The starting design is a 63-residue minibinder set against phosphoglycerate mutase from Alphaproteobacteria.

Target sequence: MSPLFSDLPRLPARPFVLIRHGETTANRDQIIAGRLEVELTEAGRDQARALAQLVWPQPLALFTSPMRRARETATLAFPAQPATSHPGLKERDWGIYEGRPLPELPPRNATPEGGEGWREMIQRVHAALTACLIEARSNLPVVICHSGVIRATRLLTGQPSVGSRAPNARPLHYRPAHGPTGNTFEETLNEL

Starting design: FDADPIPEDEEVSPAGWRVWLAARRALLAGDRAELERLASVPENRRVVALAIEDFENGDDDAQ

Modelled complex:
Amino acid sequence: MSPLFSDLPRLPARPFVLIRHGETTANRDQIIAGRLEVELTEAGRDQARALAQLVWPQPLALFTSPMRRARETATLAFPAQPATSHPGLKERDWGIYEGRPLPELPPRNATPEGGEGWREMIQRVHAALTACLIEARSNLPVVICHSGVIRATRLLTGQPSVGSRAPNARPLHYRPAHGPTGNTFEETLNEL
Amino acid sequence: FDADPIPEDEEVSPAGWRVWLAARRALLAGDRAELERLASVPENRRVVALAIEDFENGDDDAQ
Repeated sequence: MSPLFSDLPRLPARPFVLIRHGETTANRDQIIAGRLEVELTEAGRDQARALAQLVWPQPLALFTSPMRRARETATLAFPAQPATSHPGLKERDWGIYEGRPLPELPPRNATPEGGEGWREMIQRVHAALTACLIEARSNLPVVICHSGVIRATRLLTGQPSVGSRAPNARPLHYRPAHGPTGNTFEETLNEL
Repeated sequence: FDADPIPEDEEVSPAGWRVWLAARRALLAGDRAELERLASVPENRRVVALAIEDFENGDDDAQ
């Protein structure tokens, strides 16, 4: 096991939800976004509005990445819910590759020039999620975030791999478990 | 393509980046012969396996 993962405390053992922001112009056009501020598409806004039609367990505590696509998704999905922003929930900084075509994306476990290493991202995601889960107290934590944050979370929850791409604006539920695969949470996708 | 991918906690070397890009181009083009050629070098097998895994997972971590 990597020293990075073996040295990090487990996430607090409680239920939580991650939601990837709605579709953006970078998703549609296959552009590396990272820390670039890109707009939701109208389809992305519709995806976020569909979340508002779900029946959510109450009370909940809403957290977002500070990036506009995540904040706008949160506003559309939870129009009456105040949100707390955590900088550690930002998408990976892809450095000089931001704005380039997605086929030029470097390997996840390489450090892009001017950007952020994968270990560095896992560490900050661990810290941000831990803070969100504690700050939520008895409320259900719901976190609006990014593809890279979800893949880091899969490693932090003991999933077998970083897994398939998370669909935009679809809730991923995490529930404490000690399953036969050694995971500390069970991940399930909420079908609409 | 029988090698395990490079683990998430192992950094990909600069030589590995070049193989990664070549494997991604081959995957996008459907060029199985090029993938087999890249993987025929033992040092490349783990990076090629990583590229295949990321391609199959719909790799879009940058978004």

The binder's opening loop and first helix lie along the target stretch from Leu102 to Thr111. Its third helix leads into an acidic tail, which meets target Arg20, Arg108, Arg151 and Arg165 and ends beside target His21 and Asn27. All structures and binding effects here come from computation, and none is a laboratory measurement.

Each variant mutates the binder and is compared with the parent sequence, meaning the best design up to that point.

## Position 24

Binder Arg24, on the first helix, rests against target Pro103 and hydrogen bonds to the backbone there and at Leu102. What follows from mutating arginine 24 to alanine?

Prediction: Binding is reduced, and the parent sequence stays. The variant cannot be placed reliably on the target, possibly because alanine lacks the reach and the donors for those bonds.

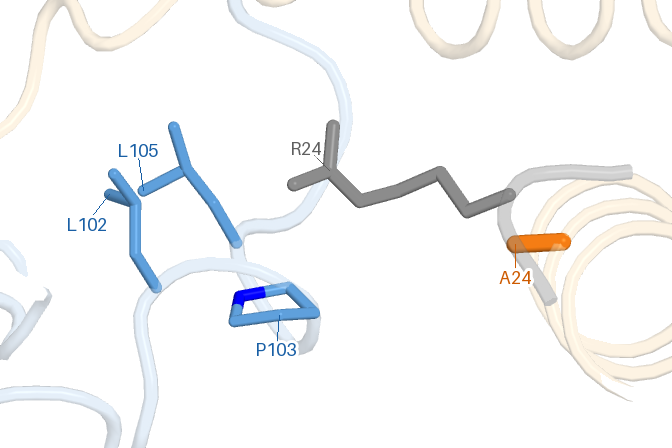
Arginine 24 to alanine, with the old side chain gray, the new one orange, and target Leu102, Pro103 and Leu105 blue. Each close-up shows one of several predicted models, with close polar atoms joined by dashes; the description keeps to bonds found in a majority of the models.

## Position 57

Binder Asn57 touches target Gly163 and Ser164, while its backbone bonds to target Arg151 and Arg165. How does asparagine 57 to lysine fare?

Prediction: The mutation reduces binding and is dropped. No dependable structure emerges, though a positive charge may be unwelcome so near the target's arginines.

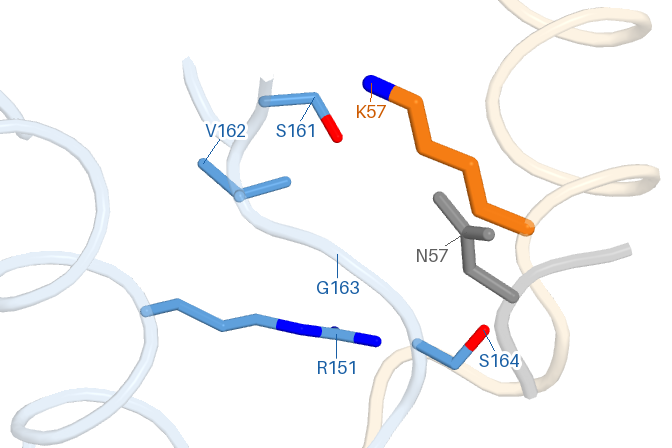
Asparagine 57 to lysine, beside target Arg151, Gly163 and Ser164.

## Position 9

Binder Asp9 only grazes the target's N-terminus and Arg119. What does aspartate 9 to alanine do?

Prediction: Binding is reduced, so aspartate stays. The variant's placement is uncertain, and such faint original contacts do not explain the loss. Longer-range attraction to target Arg119 is one possibility.

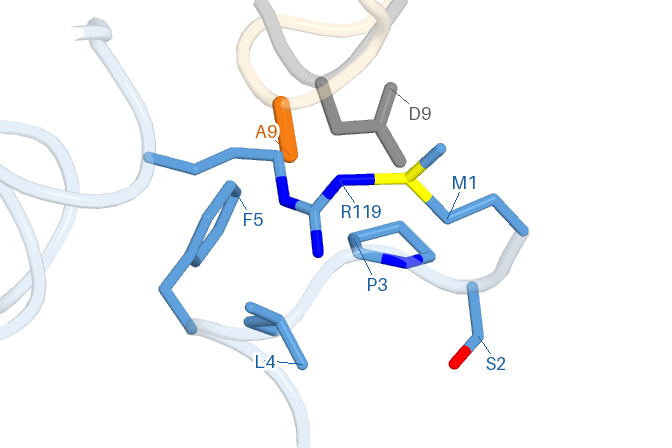
Aspartate 9 to alanine, near target Met1 through Phe5 and Arg119.

## Position 20

On the first helix, binder Trp20 lies against target Pro106 and Pro107 and bonds to the backbone of target Leu105. What comes of tryptophan 20 to tyrosine?

Prediction: Binding is improved, and this becomes the parent sequence. Tyrosine keeps both proline contacts without the hydrogen bond, suggesting that an aromatic face against the proline rings matters more.

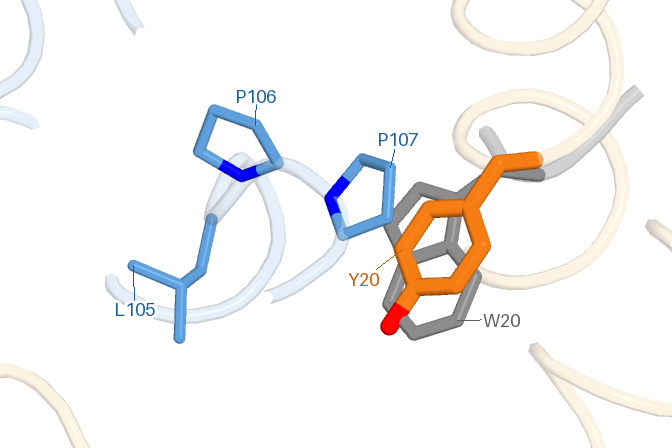
Tryptophan 20 to tyrosine, with target Leu105, Pro106 and Pro107.

## Position 12

In the opening loop, binder Val12 nestles against target Pro107 and Asn109, pairing backbones with the latter. What happens on changing valine 12 to tyrosine?

Prediction: Binding is greatly reduced, and valine remains. No trustworthy bound arrangement appears. The large ring probably cannot fit where the two backbones run so close.

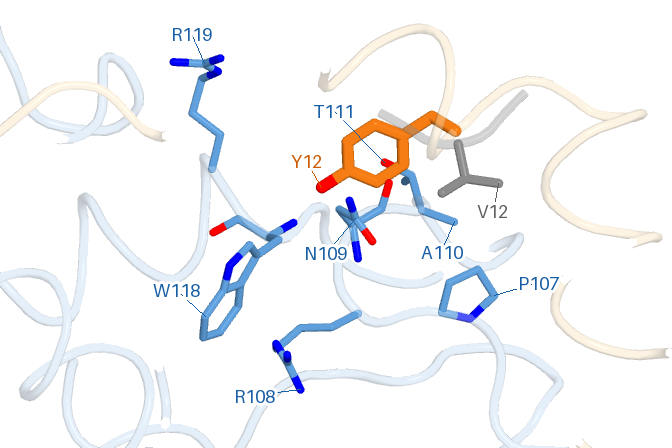
Valine 12 to tyrosine, overlaid on the parent's pose near target Pro107, Asn109 and Ala110.

## Position 17

Binder Trp17, on the first helix, spreads across target Tyr97, Pro106, Pro107, Ala110, Thr111 and Pro112. Where does tryptophan 17 to threonine lead?

Prediction: It leads to improved binding and a new parent sequence. Threonine touches only target Pro107, and binder Ala62 loses contact with target Leu105. The contacts do not explain the gain, although a smaller residue might relieve crowding.

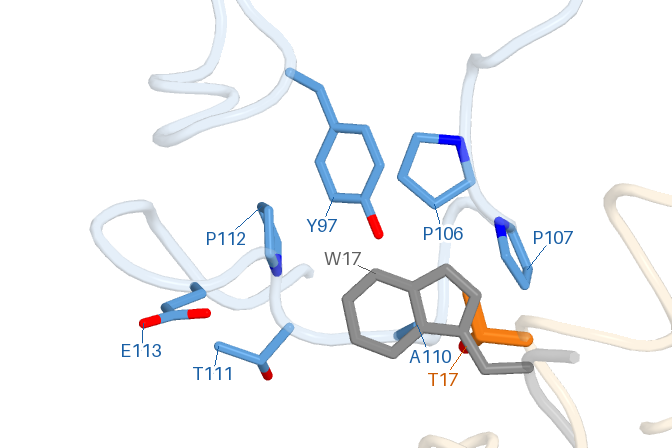
Tryptophan 17 to threonine, facing target Tyr97, Pro106, Pro107 and Ala110.

## Positions 14, 15, 59 and 63

Binder Pro14 and Ala15 have no lasting target contact, Asp59 touches target Leu102, and Gln63 bonds to target His21, Ala26, Asn27, Ile31 and Glu91. What if we combine proline 14 to lysine, alanine 15 to glutamate, aspartate 59 to phenylalanine and glutamine 63 to asparagine?

Prediction: Together they improve binding, and all four carry forward. Lys14 and Glu15 still make no steady contact, while Phe59 covers target Leu102 and Pro103. Asn63 bonds to target Arg20, Thr24, Ile31, Glu91 and Ser147. Binder Arg24 gains a bond to target Leu105, and binder Asp60 loses its salt bridge to target Arg165. The added nonpolar contact may help, but no single mutation can take the credit.

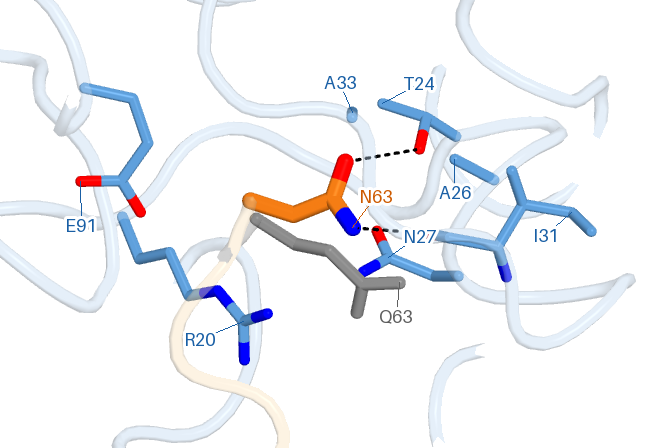
Glutamine 63 to asparagine, among target Arg20, Thr24, Asn27, Ile31 and Glu91.

## Position 63

Binder Asn63 ends the chain, bonding to target residues that include Arg20, Thr24 and Ser147. What does reverting asparagine 63 to glutamine show?

Prediction: Binding is essentially unchanged, so asparagine stays. Glutamine recovers its earlier bonds, and binder Asp60 again pairs with target Arg165. Either amide seems to serve, so the previous gain probably lies among the other three mutations.

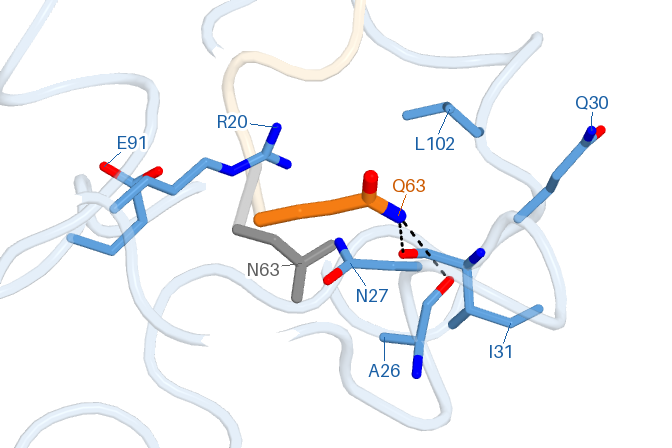
Asparagine 63 to glutamine, among target Ala26, Asn27, Ile31, Glu91 and Leu102.

## Position 11

In the opening loop, binder Glu11 touches target Ala110 and hydrogen bonds to target Thr111. How does glutamate 11 to histidine compare?

Prediction: With histidine, binding is reduced, and the parent sequence stands. The ring only skims target Asn109 through Thr111. Either the lost bonds or the lost negative charge could be responsible.

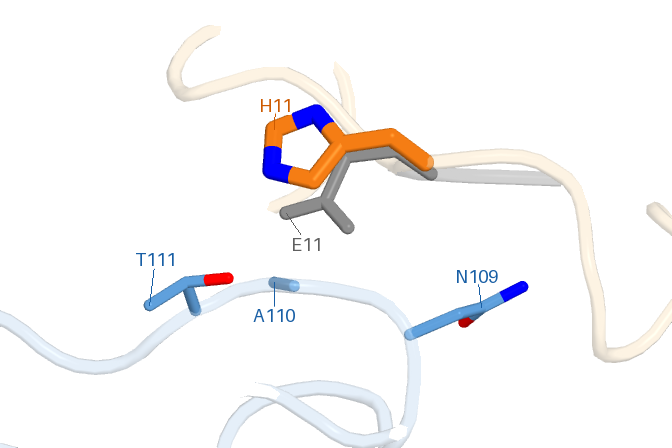
Glutamate 11 to histidine, beside target Asn109, Ala110 and Thr111.

## Position 11 again

Take the same binder glutamate, reaching target Ala110 and Thr111. What about glutamate 11 to aspartate?

Prediction: Binding is about unchanged, and glutamate is kept. The shorter aspartate gives up those contacts and merely brushes target Asn109. This suggests that the charge counts for more than the hydrogen bonds.

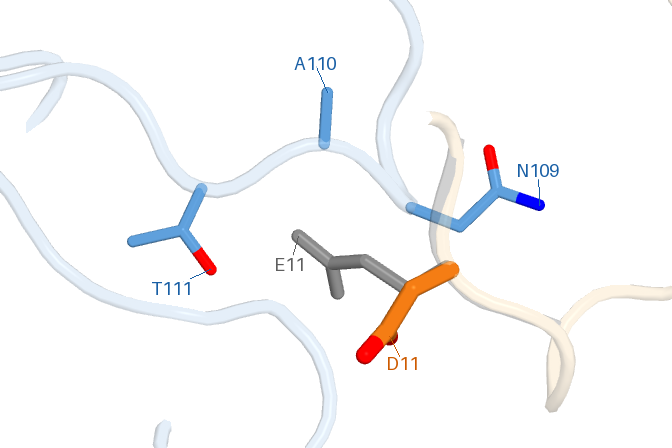
Glutamate 11 to aspartate, beside target Asn109, Ala110 and Thr111.

## Position 21

Binder Leu21, on the first helix, leans on target Glu104. What is the effect of leucine 21 to phenylalanine?

Prediction: Reduced binding leaves the parent sequence in place. The ring extends its contacts to target Leu105 and Pro106, but binder Tyr20 loses target Pro106 and binder Leu28 loses target Pro103. The extra bulk may unsettle its neighbors.

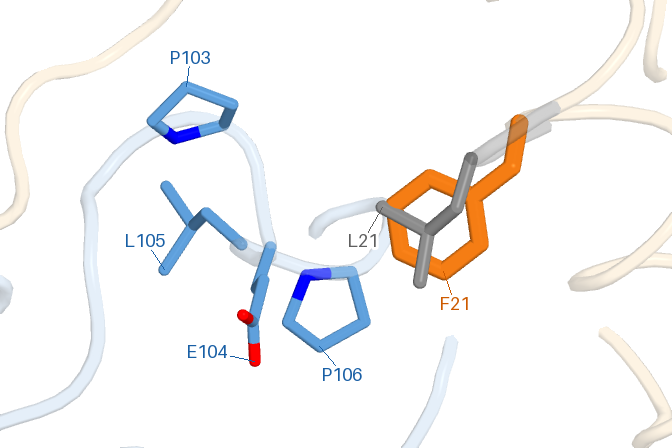
Leucine 21 to phenylalanine, against target Pro103 through Pro106.

## Positions 7, 10, 24 and 50

The backbones of binder Pro7 and Glu10 bond to target Asn109. Binder Arg24 holds target Pro103 and Leu105, and binder Leu50 just reaches target Pro107 and Asn109. What results from proline 7 to leucine, glutamate 10 to threonine, arginine 24 to serine and leucine 50 to lysine together?

Prediction: Binding is sharply reduced, and none is kept. Thr10 retains its bond, but Leu7 and Lys50 have no stable contact, and Ser24 scarcely meets target Pro103. Binder Asp54 also loses its salt bridge to target Arg108. Removing Arg24 plausibly contributes, given the alanine result, but the effects cannot be separated.

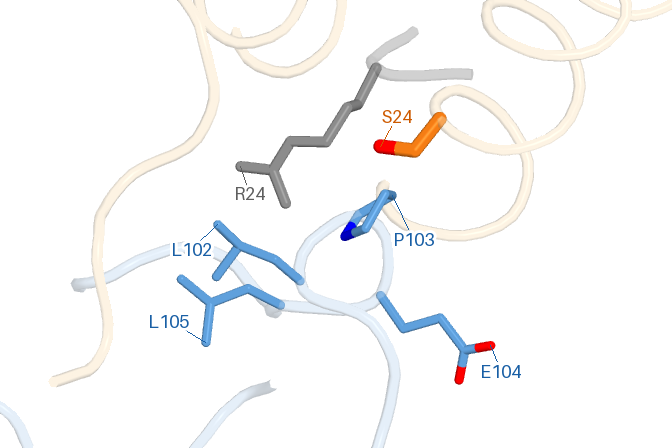
Arginine 24 to serine, beside target Leu102 through Leu105.

## Position 21 again

Binder Leu21 still contacts just Glu104 on the target. How does leucine 21 to tryptophan turn out?

Prediction: Binding is reduced, so leucine stays. Tryptophan touches target Tyr97 and Glu104 through Pro106 and bonds to the target backbone. Meanwhile binder Gly58 loses its bond to target Arg151, and binder Phe59 leaves target Pro103. Both aromatic replacements appear to gain local contact at a cost elsewhere.

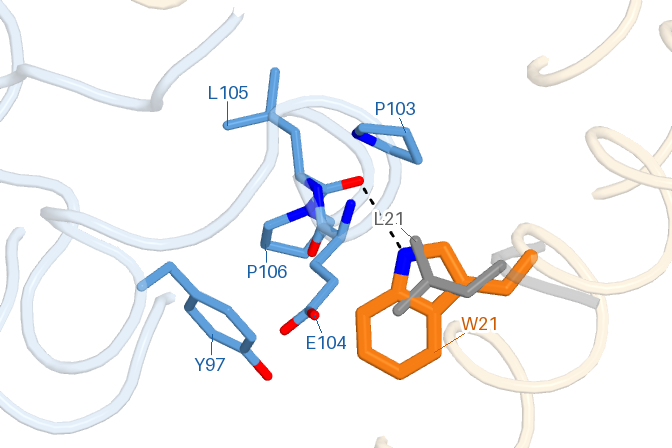
Leucine 21 to tryptophan, against target Tyr97 and Pro103 through Pro106.

## Back to position 11

Binder Glu11 sits at target Ala110 and Thr111. What should we expect from glutamate 11 to arginine?

Prediction: Binding is greatly reduced, and the variant is set aside. Arginine makes only glancing contact with target Asn109, and the binder shifts. Binder Pro7 loses its bond to that residue, and binder Glu8 parts from target Arg108 and Trp118. Aspartate, histidine and arginine together suggest a preference for negative charge on this arginine-rich target surface.

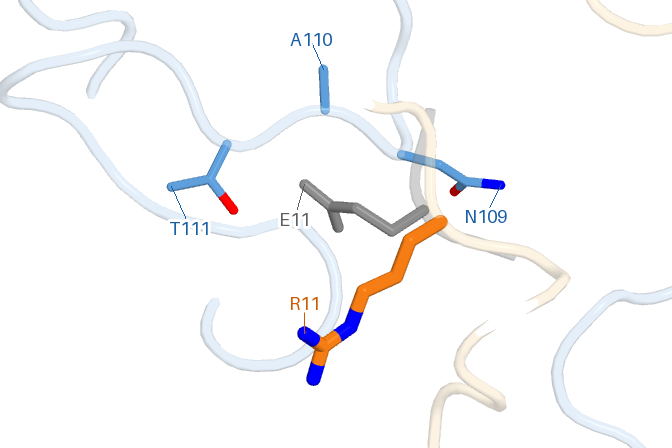
Glutamate 11 to arginine, beside target Asn109, Ala110 and Thr111.

## Positions 7, 12, 20 and 61

Binder Pro7, Val12 and Tyr20 line the target loop between Pro106 and Ala110, while binder Asp61 forms salt bridges with target Arg108 and Arg151. What do proline 7 to tyrosine, valine 12 to glycine, tyrosine 20 to methionine and aspartate 61 to histidine do together?

Prediction: They greatly reduce binding, and all are discarded. The binder's position cannot be established. Lost packing and lost charge pairing are both plausible causes, but no one mutation can be blamed.

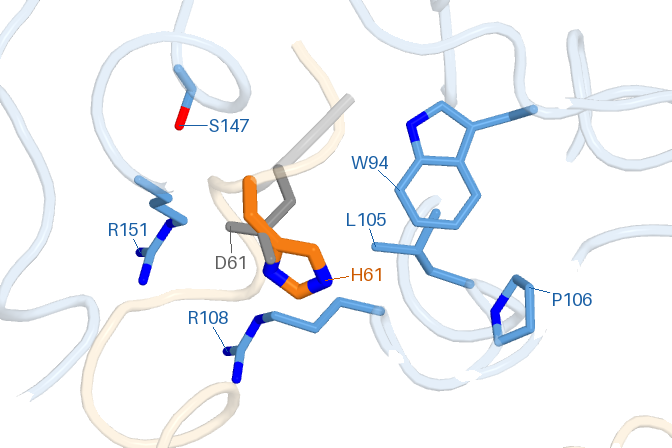
Aspartate 61 to histidine, near target Trp94, Arg108, Ser147 and Arg151.

## Position 12 again

Binder Val12 now touches target Pro107, Asn109 and Ala110. What does valine 12 to leucine bring?

Prediction: Binding is reduced, and valine is retained. Leucine keeps the backbone bond but misses target Ala110, while binder Tyr20 and Phe59 lose target Pro106 and Pro103, respectively. As with tyrosine, a side chain larger than valine seems to fit poorly.

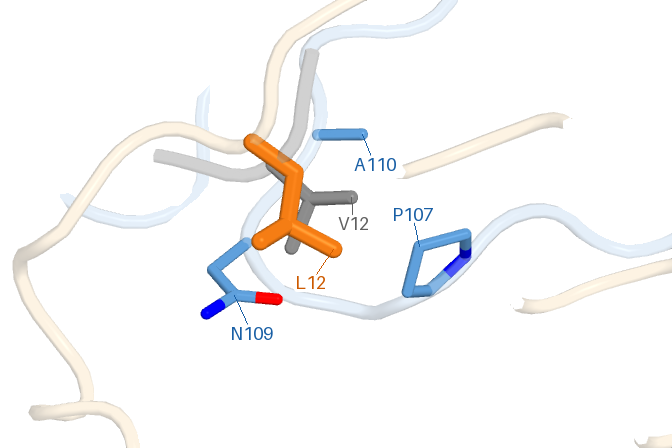
Valine 12 to leucine, with target Pro107, Asn109 and Ala110.

## What does this target want?

The best design overall: FDADPIPEDEEVSKEGTRVYLAARRALLAGDRAELERLASVPENRRVVALAIEDFENGFDDAN

It carries Lys14, Glu15, Thr17, Tyr20, Phe59 and Asn63. Its predicted binding is greatly improved over the start, and its interface is modelled with confidence.

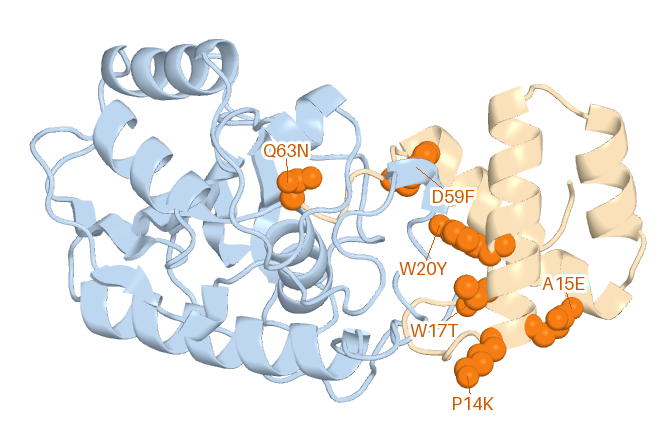
The final complex, with the target pale blue, the binder pale orange and side chains that differ from the start as orange spheres.

Along the target's proline-rich stretch, the predictions favor fit over bulk: compact valine at binder position 12, threonine at 17, tyrosine at 20 and leucine at 21. They also favor arginine at 24, a long donor that reaches the target backbone.

In the binder's opening loop they favor acids, with Asp9 retained and either glutamate or aspartate at 11. Binder Glu8, Asp54, Asp60 and Asp61 pair with target arginines, though none is tested alone. Toward the tail, the favored design keeps Asn57 and accepts either amide at 63. Its Phe59 covers target Leu102 and Pro103, a plausible benefit that no variant isolates.

The predictions argue against positive charge at binder positions 11 and 57, alanine at 9 or 24, larger residues at 12, and large aromatic rings at 21, even when those rings add contacts.